Student: The target is a putative pterin-4-alpha-carbinolamine dehydratase from bacteria, and the binder is an antibody Fv, each chain numbered sequentially.
Target: MSNLKDEKCVPCMGGIPPLSLAAIRTYQPEAPDWELLEEDGIQKIRRNFAFDKYPLALAFVQQVGMLAEDEGHHPVMVVEWGRVTVTWWTHKIKGLHRNDFIMAAKSDDLYQALVAN
Starting heavy and light chains: VH: QVQLQESGPGLVKPSQTLSLSCTVSGGSEEKRRSADSWIRQYPGKGLEWIGYIILKRFTNYNPSLKSRITISQHTSENQFSLKLNSVTVADTAVYYCARLELPTSRANNRRIWGQGTMVTVSS VL: QSVLTQPPSASGSPGQSVTISCTGTSSEIGSVGVVSWYQHHPGKAPKLIISEVSKRPSGVPDRFSGSKSGNTASLTVSGLQAEDEAEYYCSSVTYNASRVFGGGTKLTVL

Computed backbone of the complex, before any changes:
């Protein structure tokens, strides 16, 4: 069983290939609400997070931002009224790395602590 | 049948630091992520949220108490703690620990409380 | 800091329905508060019975339901049973990600 939730990101050394689709499918159960997509030939994972108030959405973005800084791996985030969209991918390899799924699982944890706690 | 148990001193003198721990037992051998919280109840009054910690690092504290609080999760994941600095008689309360097991599901019992421990702040 | 307002007591006969209200400001409840309800029997740990306004955790009977309208959240207990006699607290997450609680309602089953 994968325990992505317990892992730290590792530095991604350039020159390795992105995860294969088969490898992606082994990680998806740890981040089940994240959509696999492709933009300009680059595979990414994305989730929309719902919020009732903009200040709570900002608090979530701030927490994901601090997590990203701690781990040395950063997402694209779009903040709008009622929603935050988070997209993870690894620029150095132009695709998905194990790190992206680690960060997706931790992003989910931060959201649930804010809204379900 | 996860259970939480608060422990710490029942009596603390004013100006000292109140230190409590919460021990989690009765769970599966599998490690679980959690958001771990502290809540208190004043004598004859309602509940006051103190704060939580998640991923051993990210905290959210009651603004009225924030300058005096530290909540920590321990590496073993079966223990977390509260420190409240510079206590006064107004900090006398029953203190509860609580755990939100992660990831949550829509139908799962997602938050478990301890039974509480009485802390009295008195000379 | 605001305290959510609950009636101090409520009562009902076995088999009846009782609704407990929880009123706050628009920043506490409003169109957007994330409301939870806790059941507390004397001598036991509090138990979450409703989260996110209306969601029941696993193991909570479906006779417990939650709703929200305007600045008021409501917990409805239908088909009252003696074991439902307890103290009930609402809680919400505010704009600044703080959690606030109501003062509690003592439910008596007659």
């Amino acid at each position: 069983m994968s325990n992505l939730k317990d892992e730290k990101c590792v530095p991604c050394m350039g020159g390795i290939p992105p995860l294969s689709l088969a490898a992606i499918r082994t990680y998806q159960p740890e981040a089940p609400d994240w959509e696999l997509l492709e933009e300009d030939g680059i595979q990414k994972i994305r989730r929309n997070f719902a919020f009732d108030k903009y200040p709570l959405a900002l608090a979530f973005v701030q927490q994901v931002g601090m997590l990203a800084e701690d781990e040395g791996h950063h997402p694209v985030m779009v903040v709008e009224w009622g929603r935050v969209t988070v997209t993870w991918w690894t620029h150095k390899i132009k695709g998905l790395h194990r790190n992206d799924f680690i960060m997706a699982a931790k992003s989910d944890d931060l959201y649930q602590a804010l809204v379900a706690n | 049948q996860v259970q939480l148990q608060e422990s710490g001193p029942g009596l603390v003198k004013p100006s000292q630091t109140l230190s409590l721990s919460c021990t989690v037992s009765g769970g599966s051998e599998e490690k679980r992520r959690s958001a771990d919280s502290w809540i208190r109840q004043y004598p004859g009054k309602g509940l006051e949220w103190i704060g939580y910690i998640i991923l051993k690092r990210f905290t959210n504290y009651n603004p009225s108490l924030k300058s005096r609080i530290t909540i920590s999760q321990h590496t073993s994941e079966n223990q977390f703690s509260l420190k409240l600095n510079s206590v006064t008689v107004a900090d006398t309360a029953v203190y509860y620990c609580a755990r939100l097991e992660l990831p949550t599901s829509r139908a799962n019992n997602r938050r478990i409380w301890g039974q509480g421990t009485m802390v009295t702040v008195s000379s | 800091q605001s305290v959510l307002t609950q009636p101090p007591s409520a009562s009902g006969s076995p088999g009846q329905s009782v609704t407990i209200s929880c009123t706050g400001t628009s920043s506490e409840i409003g169109s957007v508060g994330v409301v939870s309800w806790y059941q507390h029997h004397p001598g036991k740990a509090p138990k979450l019975i409703i989260s996110e306004v209306s969601k029941r955790p696993s193991g909570v009977p479906d006779r417990f339901s939650g709703s929200k309208s305007g600045n008021t959240a409501s917990l409805t207990v239908s088909g009252l049973q003696a074991e439902d006699e307890a103290e009930y607290y609402c809680s919400s997450v505010t704009y600044n990600a703080s959690r606030v609680f109501g003062g509690g309602t003592k439910l008596t089953v007659l």
All structures and binding effects here are computed, not measured, and may be wrong.

Student: The first variant pairs heavy Leu55Tyr, in CDR-H2, with light Tyr95Leu, in CDR-L3. What do the old residues do?

Tutor: Heavy Leu55 packs against target Lys106 and Leu110, while light Tyr95 lies against target Lys53 and Pro55. The variant is expected to be a weaker binder than the starting design, which stays the best design so far. Tyr55 keeps both its neighbors and adds a hydrogen bond to target Asp109, but Leu95 keeps only Pro55. Heavy Thr104 also loses its hydrogen bond to target Gln112. The new bond probably doesn't repay the losses, though the two mutations can't be separated.

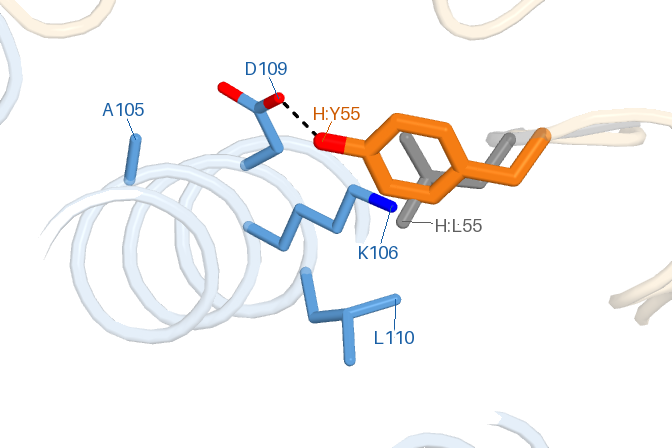
Heavy Leu55Tyr, with the old side chain in gray, the new one in orange and target residues including Lys106, Asp109 and Leu110 in blue. The close-ups each come from a single predicted structure, whose polar contacts are dashed; the text goes by what most predictions agree on, which may be fewer bonds.

Student: Next, two light-chain mutations are made in the starting design: Ser26Asn in CDR-L1 and Arg99His in CDR-L3.

Tutor: Ser26 only grazes target Lys53. Arg99 packs against target Asn117 and hydrogen-bonds to its backbone. Together the mutations are predicted to be advantageous, so this variant becomes the best design so far. His99 still packs against Asn117, but its hydrogen bond now goes to the backbone of target Leu114. Asn26 has no steady contact. A shorter, polar ring may suit this spot better than a long arginine, but neither mutation was tested alone.

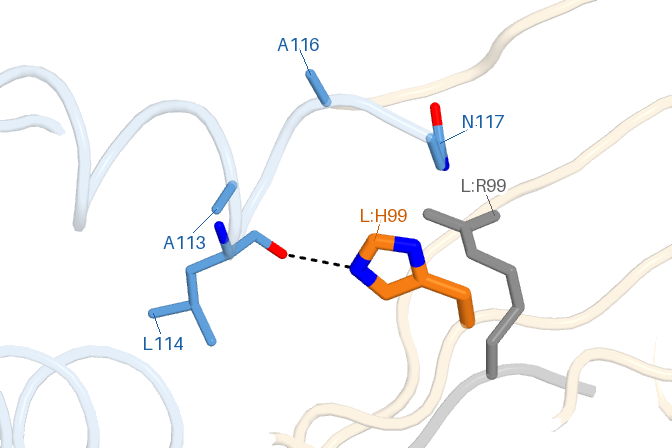
Light Arg99His near target Leu114 and Asn117.

Student: Both mutations in the following variant are in CDR-H2: heavy Tyr52Arg and heavy Leu55Val. What is at stake there?

Tutor: Tyr52 packs against target Ala113 and hydrogen-bonds to the backbone of Ala113 and Leu114. Leu55 still covers Lys106 and Leu110. The pair is predicted to be severely damaging, and the best design so far is kept. The model can't place this variant reliably, so there are no new contacts to read. One likely factor is that arginine swaps an aromatic ring for a charged chain beside the small, nonpolar Ala113; the shorter valine may contribute too.

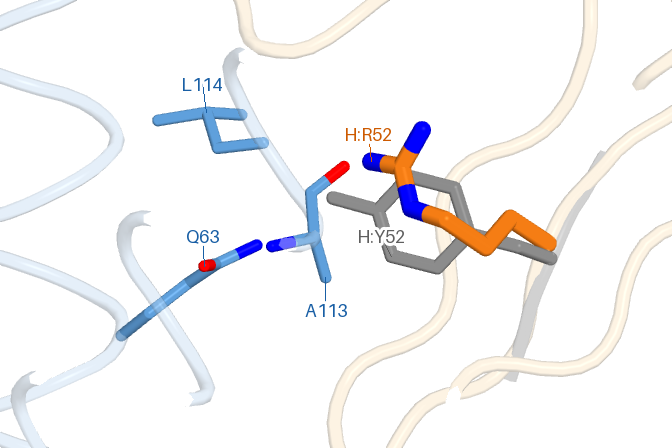
Heavy Tyr52Arg, the variant laid onto the earlier design's pose, near target Gln63, Ala113 and Leu114.

Student: What about heavy Arg33Lys in CDR-H1, combined with light Ser31Asp and Ser36Asp in CDR-L1?

Tutor: Arg33 packs against target Lys5 and Asp109 and forms a salt bridge with Asp109. Light Ser31 hydrogen-bonds to target Lys53 through its own backbone, and light Ser36 packs against target Asn117. This variant is expected to be a far weaker binder, so it is set aside. Again the predicted pose is too uncertain to give contacts. Lysine keeps the positive charge, so losing that charge can't be the explanation. The fault may lie in lysine's different shape or in either added acid; the test can't say which.

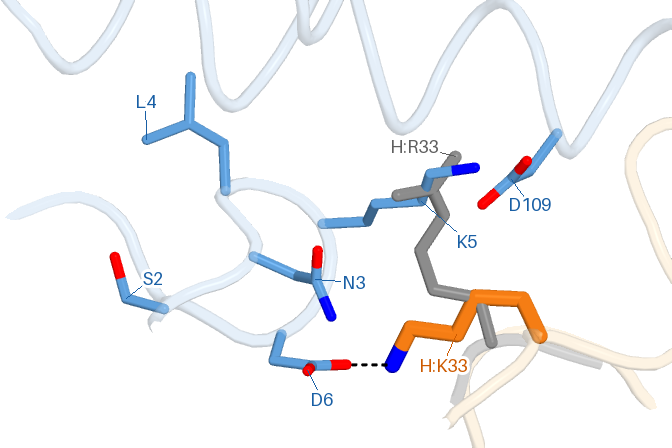
Heavy Arg33Lys near target Lys5, Asp6 and Asp109.

Student: Then come three small changes in the heavy chain: Leu55Val in CDR-H2, with Leu102Ile and Thr104Ser in CDR-H3.

Tutor: Leu55 has the same two partners as before, Lys106 and Leu110. Leu102 packs against target Asp109 and Gln112, and Thr104 hydrogen-bonds to Gln112. Modest as they look, the mutations are together predicted to be highly damaging, and the best design so far doesn't change. With no reliable pose, the contacts can't explain it. All three replacements stay close to the original chemistry, so a loss of snug packing is a reasonable guess, but no more.

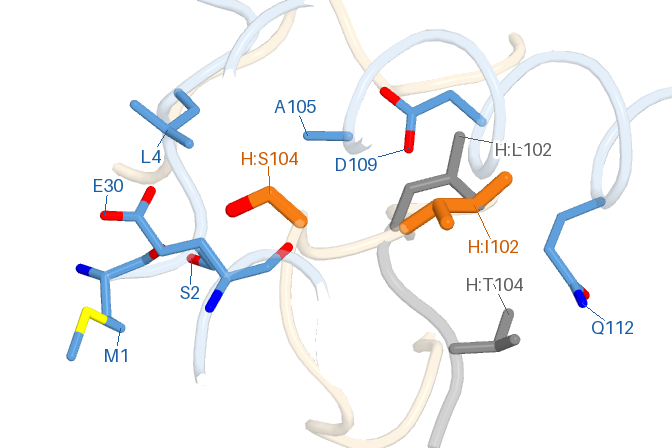
Heavy Leu102Ile and Thr104Ser, the variant laid onto the earlier design's pose, near target Asp109 and Gln112.

Student: Here is a single mutation: light Ile29Ser, in CDR-L1.

Tutor: Ile29 sits at the edge, with only slight contact to target Lys53. On its own, the mutation is predicted to be advantageous, and it is carried forward in the new best design so far. Ser29 has the same slight contact, and light Tyr95 even loses its packing against Lys53. The contacts therefore don't explain the gain.

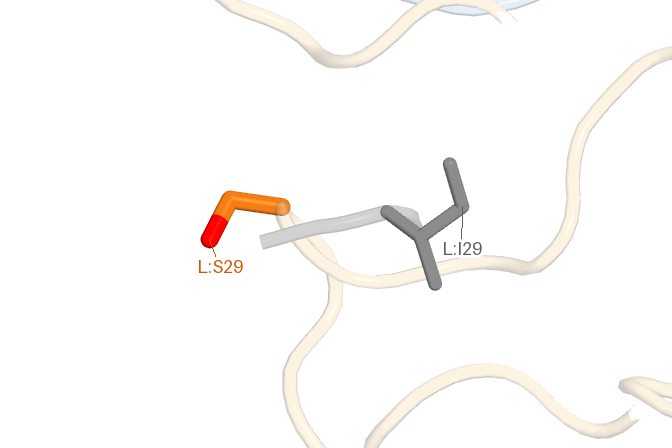
Light Ile29Ser, with the old binder laid onto the new pose and no target residue close enough to be drawn.

Student: Now heavy Arg33Tyr is combined with light Ser31Glu and light Thr94Gln, the last in CDR-L3.

Tutor: Arg33 still holds Lys5 and its salt bridge to Asp109, Ser31 its backbone hydrogen bond to Lys53, and Thr94 is only lightly in touch with target Lys53 and Leu56. This variant is expected to be a weaker binder and isn't adopted. The two light-chain positions keep their contacts. Tyr33 keeps only a hydrogen bond from its backbone to Lys5. Neighboring heavy Arg32 picks up a salt bridge to Asp109, which apparently doesn't make up the difference. Losing arginine's charge at position 33 is a likely cause, not a proven one.

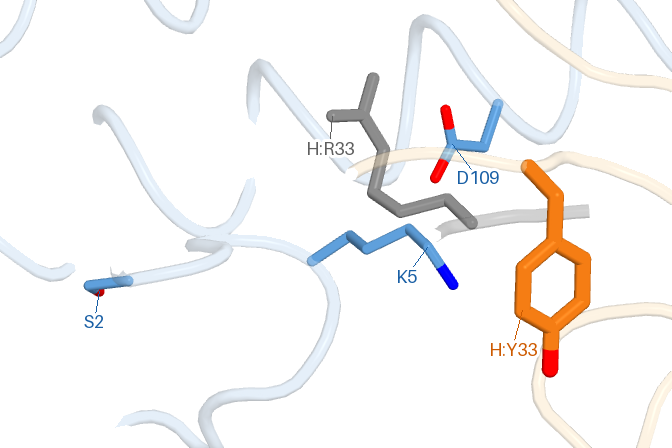
Heavy Arg33Tyr near target Lys5 and Asp109.

Student: Heavy Arg33Phe comes with heavy Arg57Glu, in CDR-H2. What does Arg57 do?

Tutor: It packs against target Asp70 and forms a salt bridge with it, much as Arg33 does with Asp109. Replacing both arginines is predicted to be severely damaging, so both stay. Phe33 touches Lys5 but has no charge to offer Asp109, and Glu57 brings a negative charge close to the negative Asp70. Two lost salt bridges and a new repulsion probably account for much of the drop, in shares that can't be told apart.

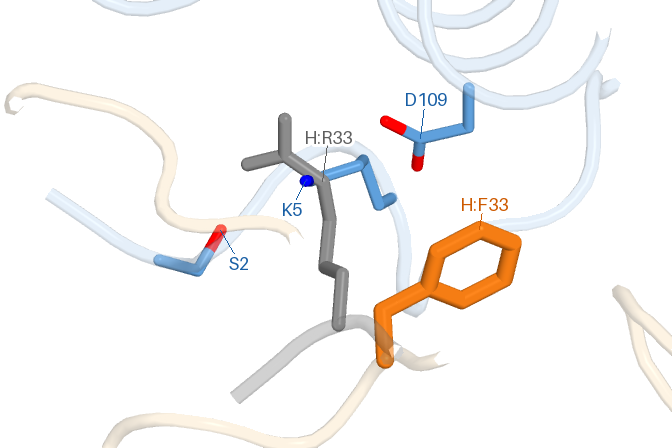
Heavy Arg33Phe near target Lys5 and Asp109.

Student: Light His99Asp is tested alone.

Tutor: His99 packs against Asn117 and hydrogen-bonds to the backbone of Leu114. The mutation is expected to make a weaker binder, and histidine is retained. Asp99 still packs against Asn117 but no longer has the bond to Leu114. That lost bond is the likeliest reason, since nothing else was mutated, although a few heavy-chain contacts with Ala113 also disappear.

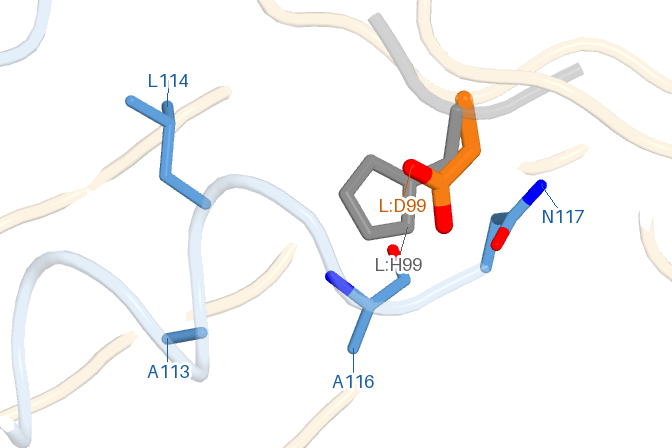
Light His99Asp near target Leu114 and Asn117.

Student: Three CDR-H2 residues change at once: heavy Tyr52Gly, Leu55Met and Phe58Leu.

Tutor: Tyr52 packs against Ala113, Leu55 against Lys106 and Leu110, and Phe58 against target Met66, Leu67 and Leu110. The trio is predicted to be highly damaging and goes no further. The whole pose shifts. Met55 actually gains neighbors, touching Leu67, Lys106, Asp109 and Leu110, but Leu58 keeps only Leu67 and Gly52 has no steady contact. Removing the tyrosine side chain entirely probably hurts, though the shares can't be divided.

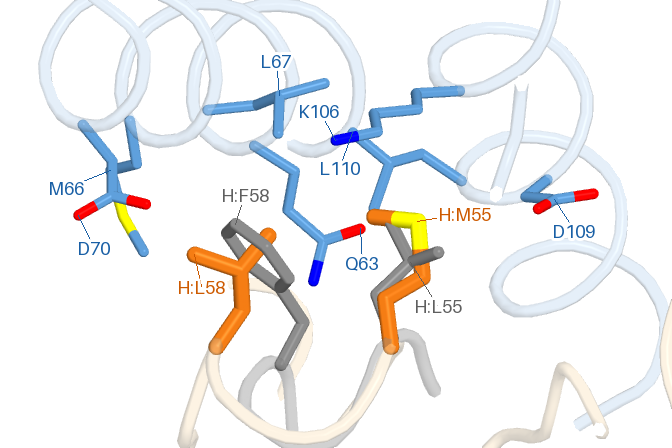
Heavy Leu55Met and Phe58Leu near target Leu67, Lys106 and Leu110.

Student: On the light chain, Ser29Asp is paired with Thr94Ile.

Tutor: Both old residues are peripheral: Ser29 is lightly in touch with Lys53, and Thr94 with Lys53 and Leu56. The pair is predicted to be tolerated, with no real change in binding, so the best design so far stands. Asp29 and Ile94 make the same slight contacts, which fits positions that carry little of the interface.

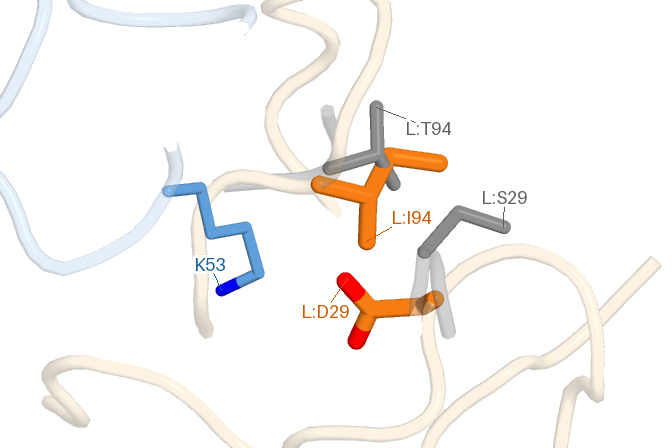
Light Ser29Asp and Thr94Ile near target Lys53.

Student: What if heavy Tyr52 becomes a larger aromatic, Tyr52Trp, alongside heavy Arg106Val in CDR-H3?

Tutor: Tyr52 packs against Ala113, while Arg106 has no steady contact with the target. The variant is expected to be a weaker binder and is dropped. Yet Trp52 packs against both Ala113 and Leu114 and hydrogen-bonds to the backbone of Ala113, and Val106 is as idle as the arginine was. The listed contacts look richer, so they don't explain the loss.

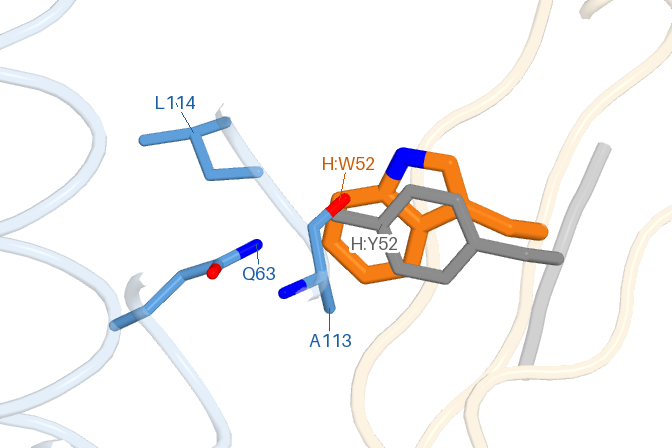
Heavy Tyr52Trp near target Gln63, Ala113 and Leu114.

Student: Heavy Tyr52Met is tried with heavy Arg32Leu, in CDR-H1.

Tutor: Arg32 makes only slight contact with Lys5; Tyr52 has its usual place against Ala113. This pair is predicted to be severely damaging, and the best design so far remains. Met52 merely skims Ala113, Leu32 merely skims target Asp6, and light His99 loses its bond to the Leu114 backbone. Losing the aromatic ring at 52 is a plausible cause, but losing the charge at 32 can't be excluded.

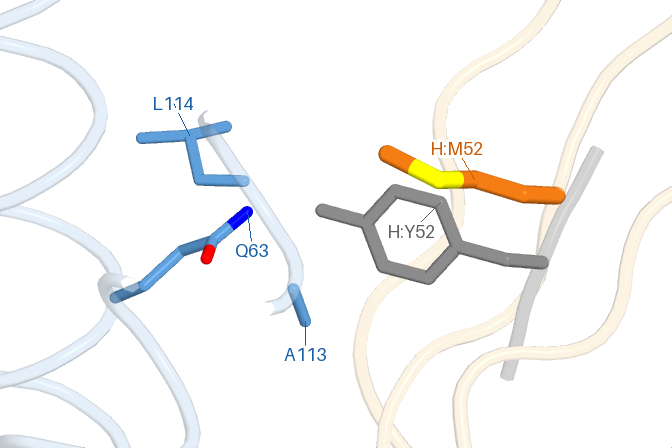
Heavy Tyr52Met near target Ala113 and Leu114.

Student: Heavy Glu30Ile, in CDR-H1, is a single mutation.

Tutor: At this stage Glu30 has no steady contact with the target. The mutation is predicted to be tolerated, making essentially no difference, and glutamate is kept. Ile30 has no steady contact either, which is probably why so large a change in polarity matters so little.

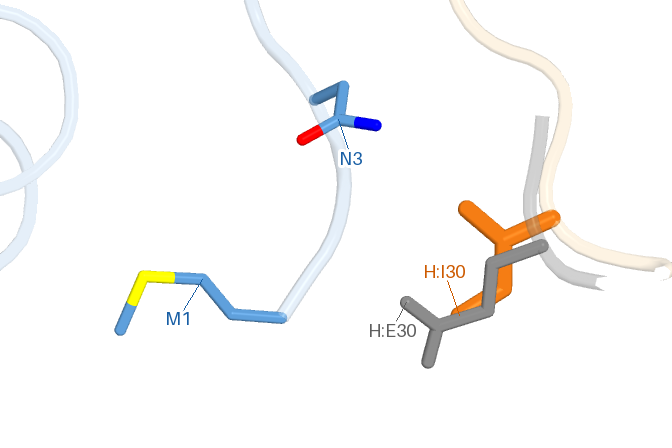
Heavy Glu30Ile near target Met1 and Asn3.

Student: Next, heavy Phe58Ile joins light Ser29Ile, which restores the starting residue, and light Val34Gly in CDR-L1.

Tutor: Phe58 packs against Met66, Leu67 and Leu110. Ser29 has its slight contact with Lys53. Val34 packs against target Asp52, and its backbone hydrogen-bonds to Asp52 and Asn117. The combination is predicted to be advantageous and becomes the best design so far. Ile58 keeps all three neighbors and adds Gln63, while Gly34 keeps the backbone bond to Asn117. Heavy Tyr52 gains a hydrogen bond to Gln63. A compact nonpolar side chain at 58 may fit this helix surface better, but the credit belongs to the set.

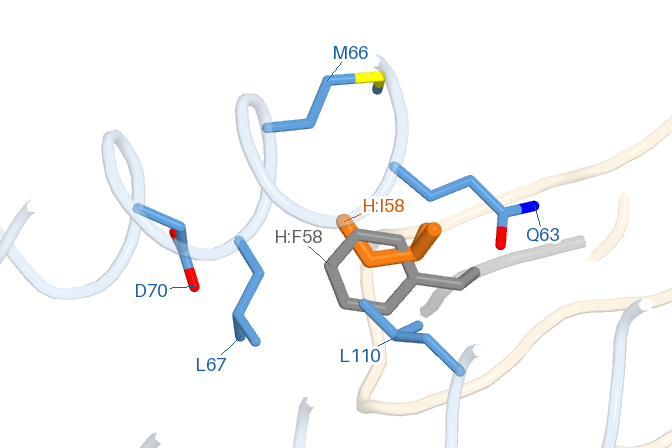
Heavy Phe58Ile near target Gln63, Met66, Leu67 and Leu110.

Student: From there, heavy Lys31Arg in CDR-H1 is paired with heavy Ile58Val.

Tutor: Lys31 packs against Asp6, and Ile58 against Gln63, Met66, Leu67 and Leu110. The variant is expected to bind about equally well, so it doesn't replace the best design so far. Arg31 touches Asp6 only lightly, and Val58 gives up Met66 but keeps the rest. Both mutations preserve the character of the side chain, positive at 31 and branched nonpolar at 58, which may be enough.

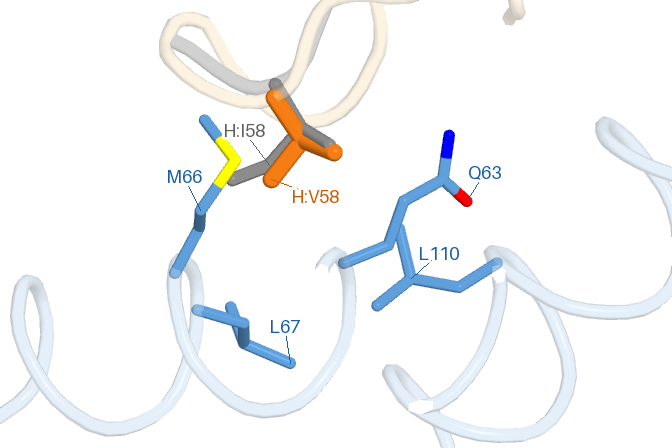
Heavy Ile58Val near target Gln63, Met66, Leu67 and Leu110.

Student: And heavy Ala35Ser, in CDR-H1, with heavy Arg111Tyr, in CDR-H3?

Tutor: Ala35 is only just within reach of Ala113, and Arg111 hydrogen-bonds to the backbone of target Ala116. Together they are predicted to be tolerated, with no clear gain or loss, and the best design so far is unchanged. Tyr111 packs against Ala116 and Asn117 instead, so one kind of contact may simply stand in for another.

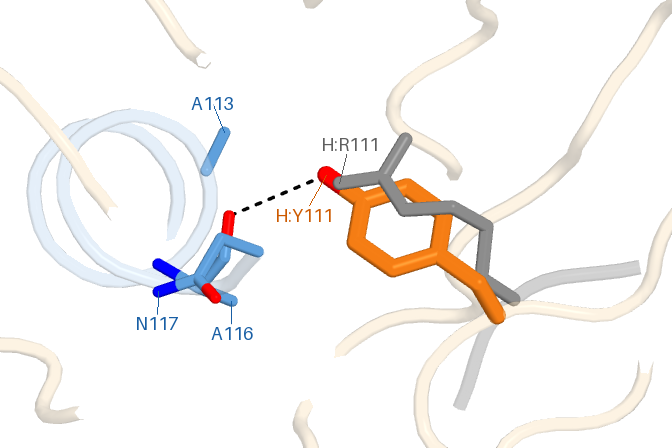
Heavy Arg111Tyr near target Ala113, Ala116 and Asn117.

Student: Which design is the overall best, then?

Tutor: The one that brought in heavy Ile58 and light Gly34. It also carries light Asn26 and His99, and is expected to be a far stronger binder than the starting design.
Final heavy and light chains: VH: QVQLQESGPGLVKPSQTLSLSCTVSGGSEEKRRSADSWIRQYPGKGLEWIGYIILKRITNYNPSLKSRITISQHTSENQFSLKLNSVTVADTAVYYCARLELPTSRANNRRIWGQGTMVTVSS VL: QSVLTQPPSASGSPGQSVTISCTGTNSEIGSVGGVSWYQHHPGKAPKLIISEVSKRPSGVPDRFSGSKSGNTASLTVSGLQAEDEAEYYCSSVTYNASHVFGGGTKLTVL

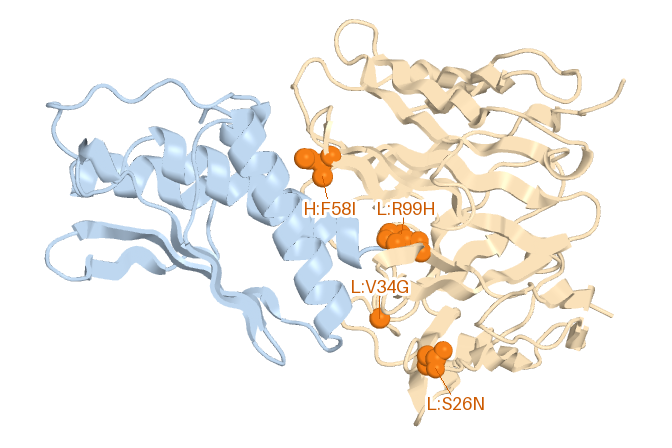
The whole final complex, with the target in pale blue, the binder in pale orange and the side chains that differ from the start as orange spheres.

Student: What does this target want from a binder?

Tutor: The predictions favor positive charge opposite its acids: heavy Arg33 at Asp109 and heavy Arg57 at Asp70. Lysine, tyrosine and phenylalanine at 33 all appear in weaker variants, as does glutamate at 57, though never alone. In CDR-H2 they favor Tyr52 against Ala113, Leu55 over Lys106 and Leu110, and a branched nonpolar residue, isoleucine or valine, at 58 along the helix. Every replacement tried at 52 or 55 sits in a weaker variant, always with company, so their individual costs remain uncertain.

At the target's C-terminal end, light His99 is favored for its polar ring. Aspartate there is the clearest thing to avoid, because it was tested alone. Heavy Leu102 and Thr104, and small light-chain residues at 31 and 36, are also safer left as they are, on thinner evidence.

Heavy 30 and light 94 look more forgiving, as do heavy 31, 35 and 111 for the changes tried. Light 29 is harder to read: serine is predicted to help when tested alone, yet isoleucine returns in the best design.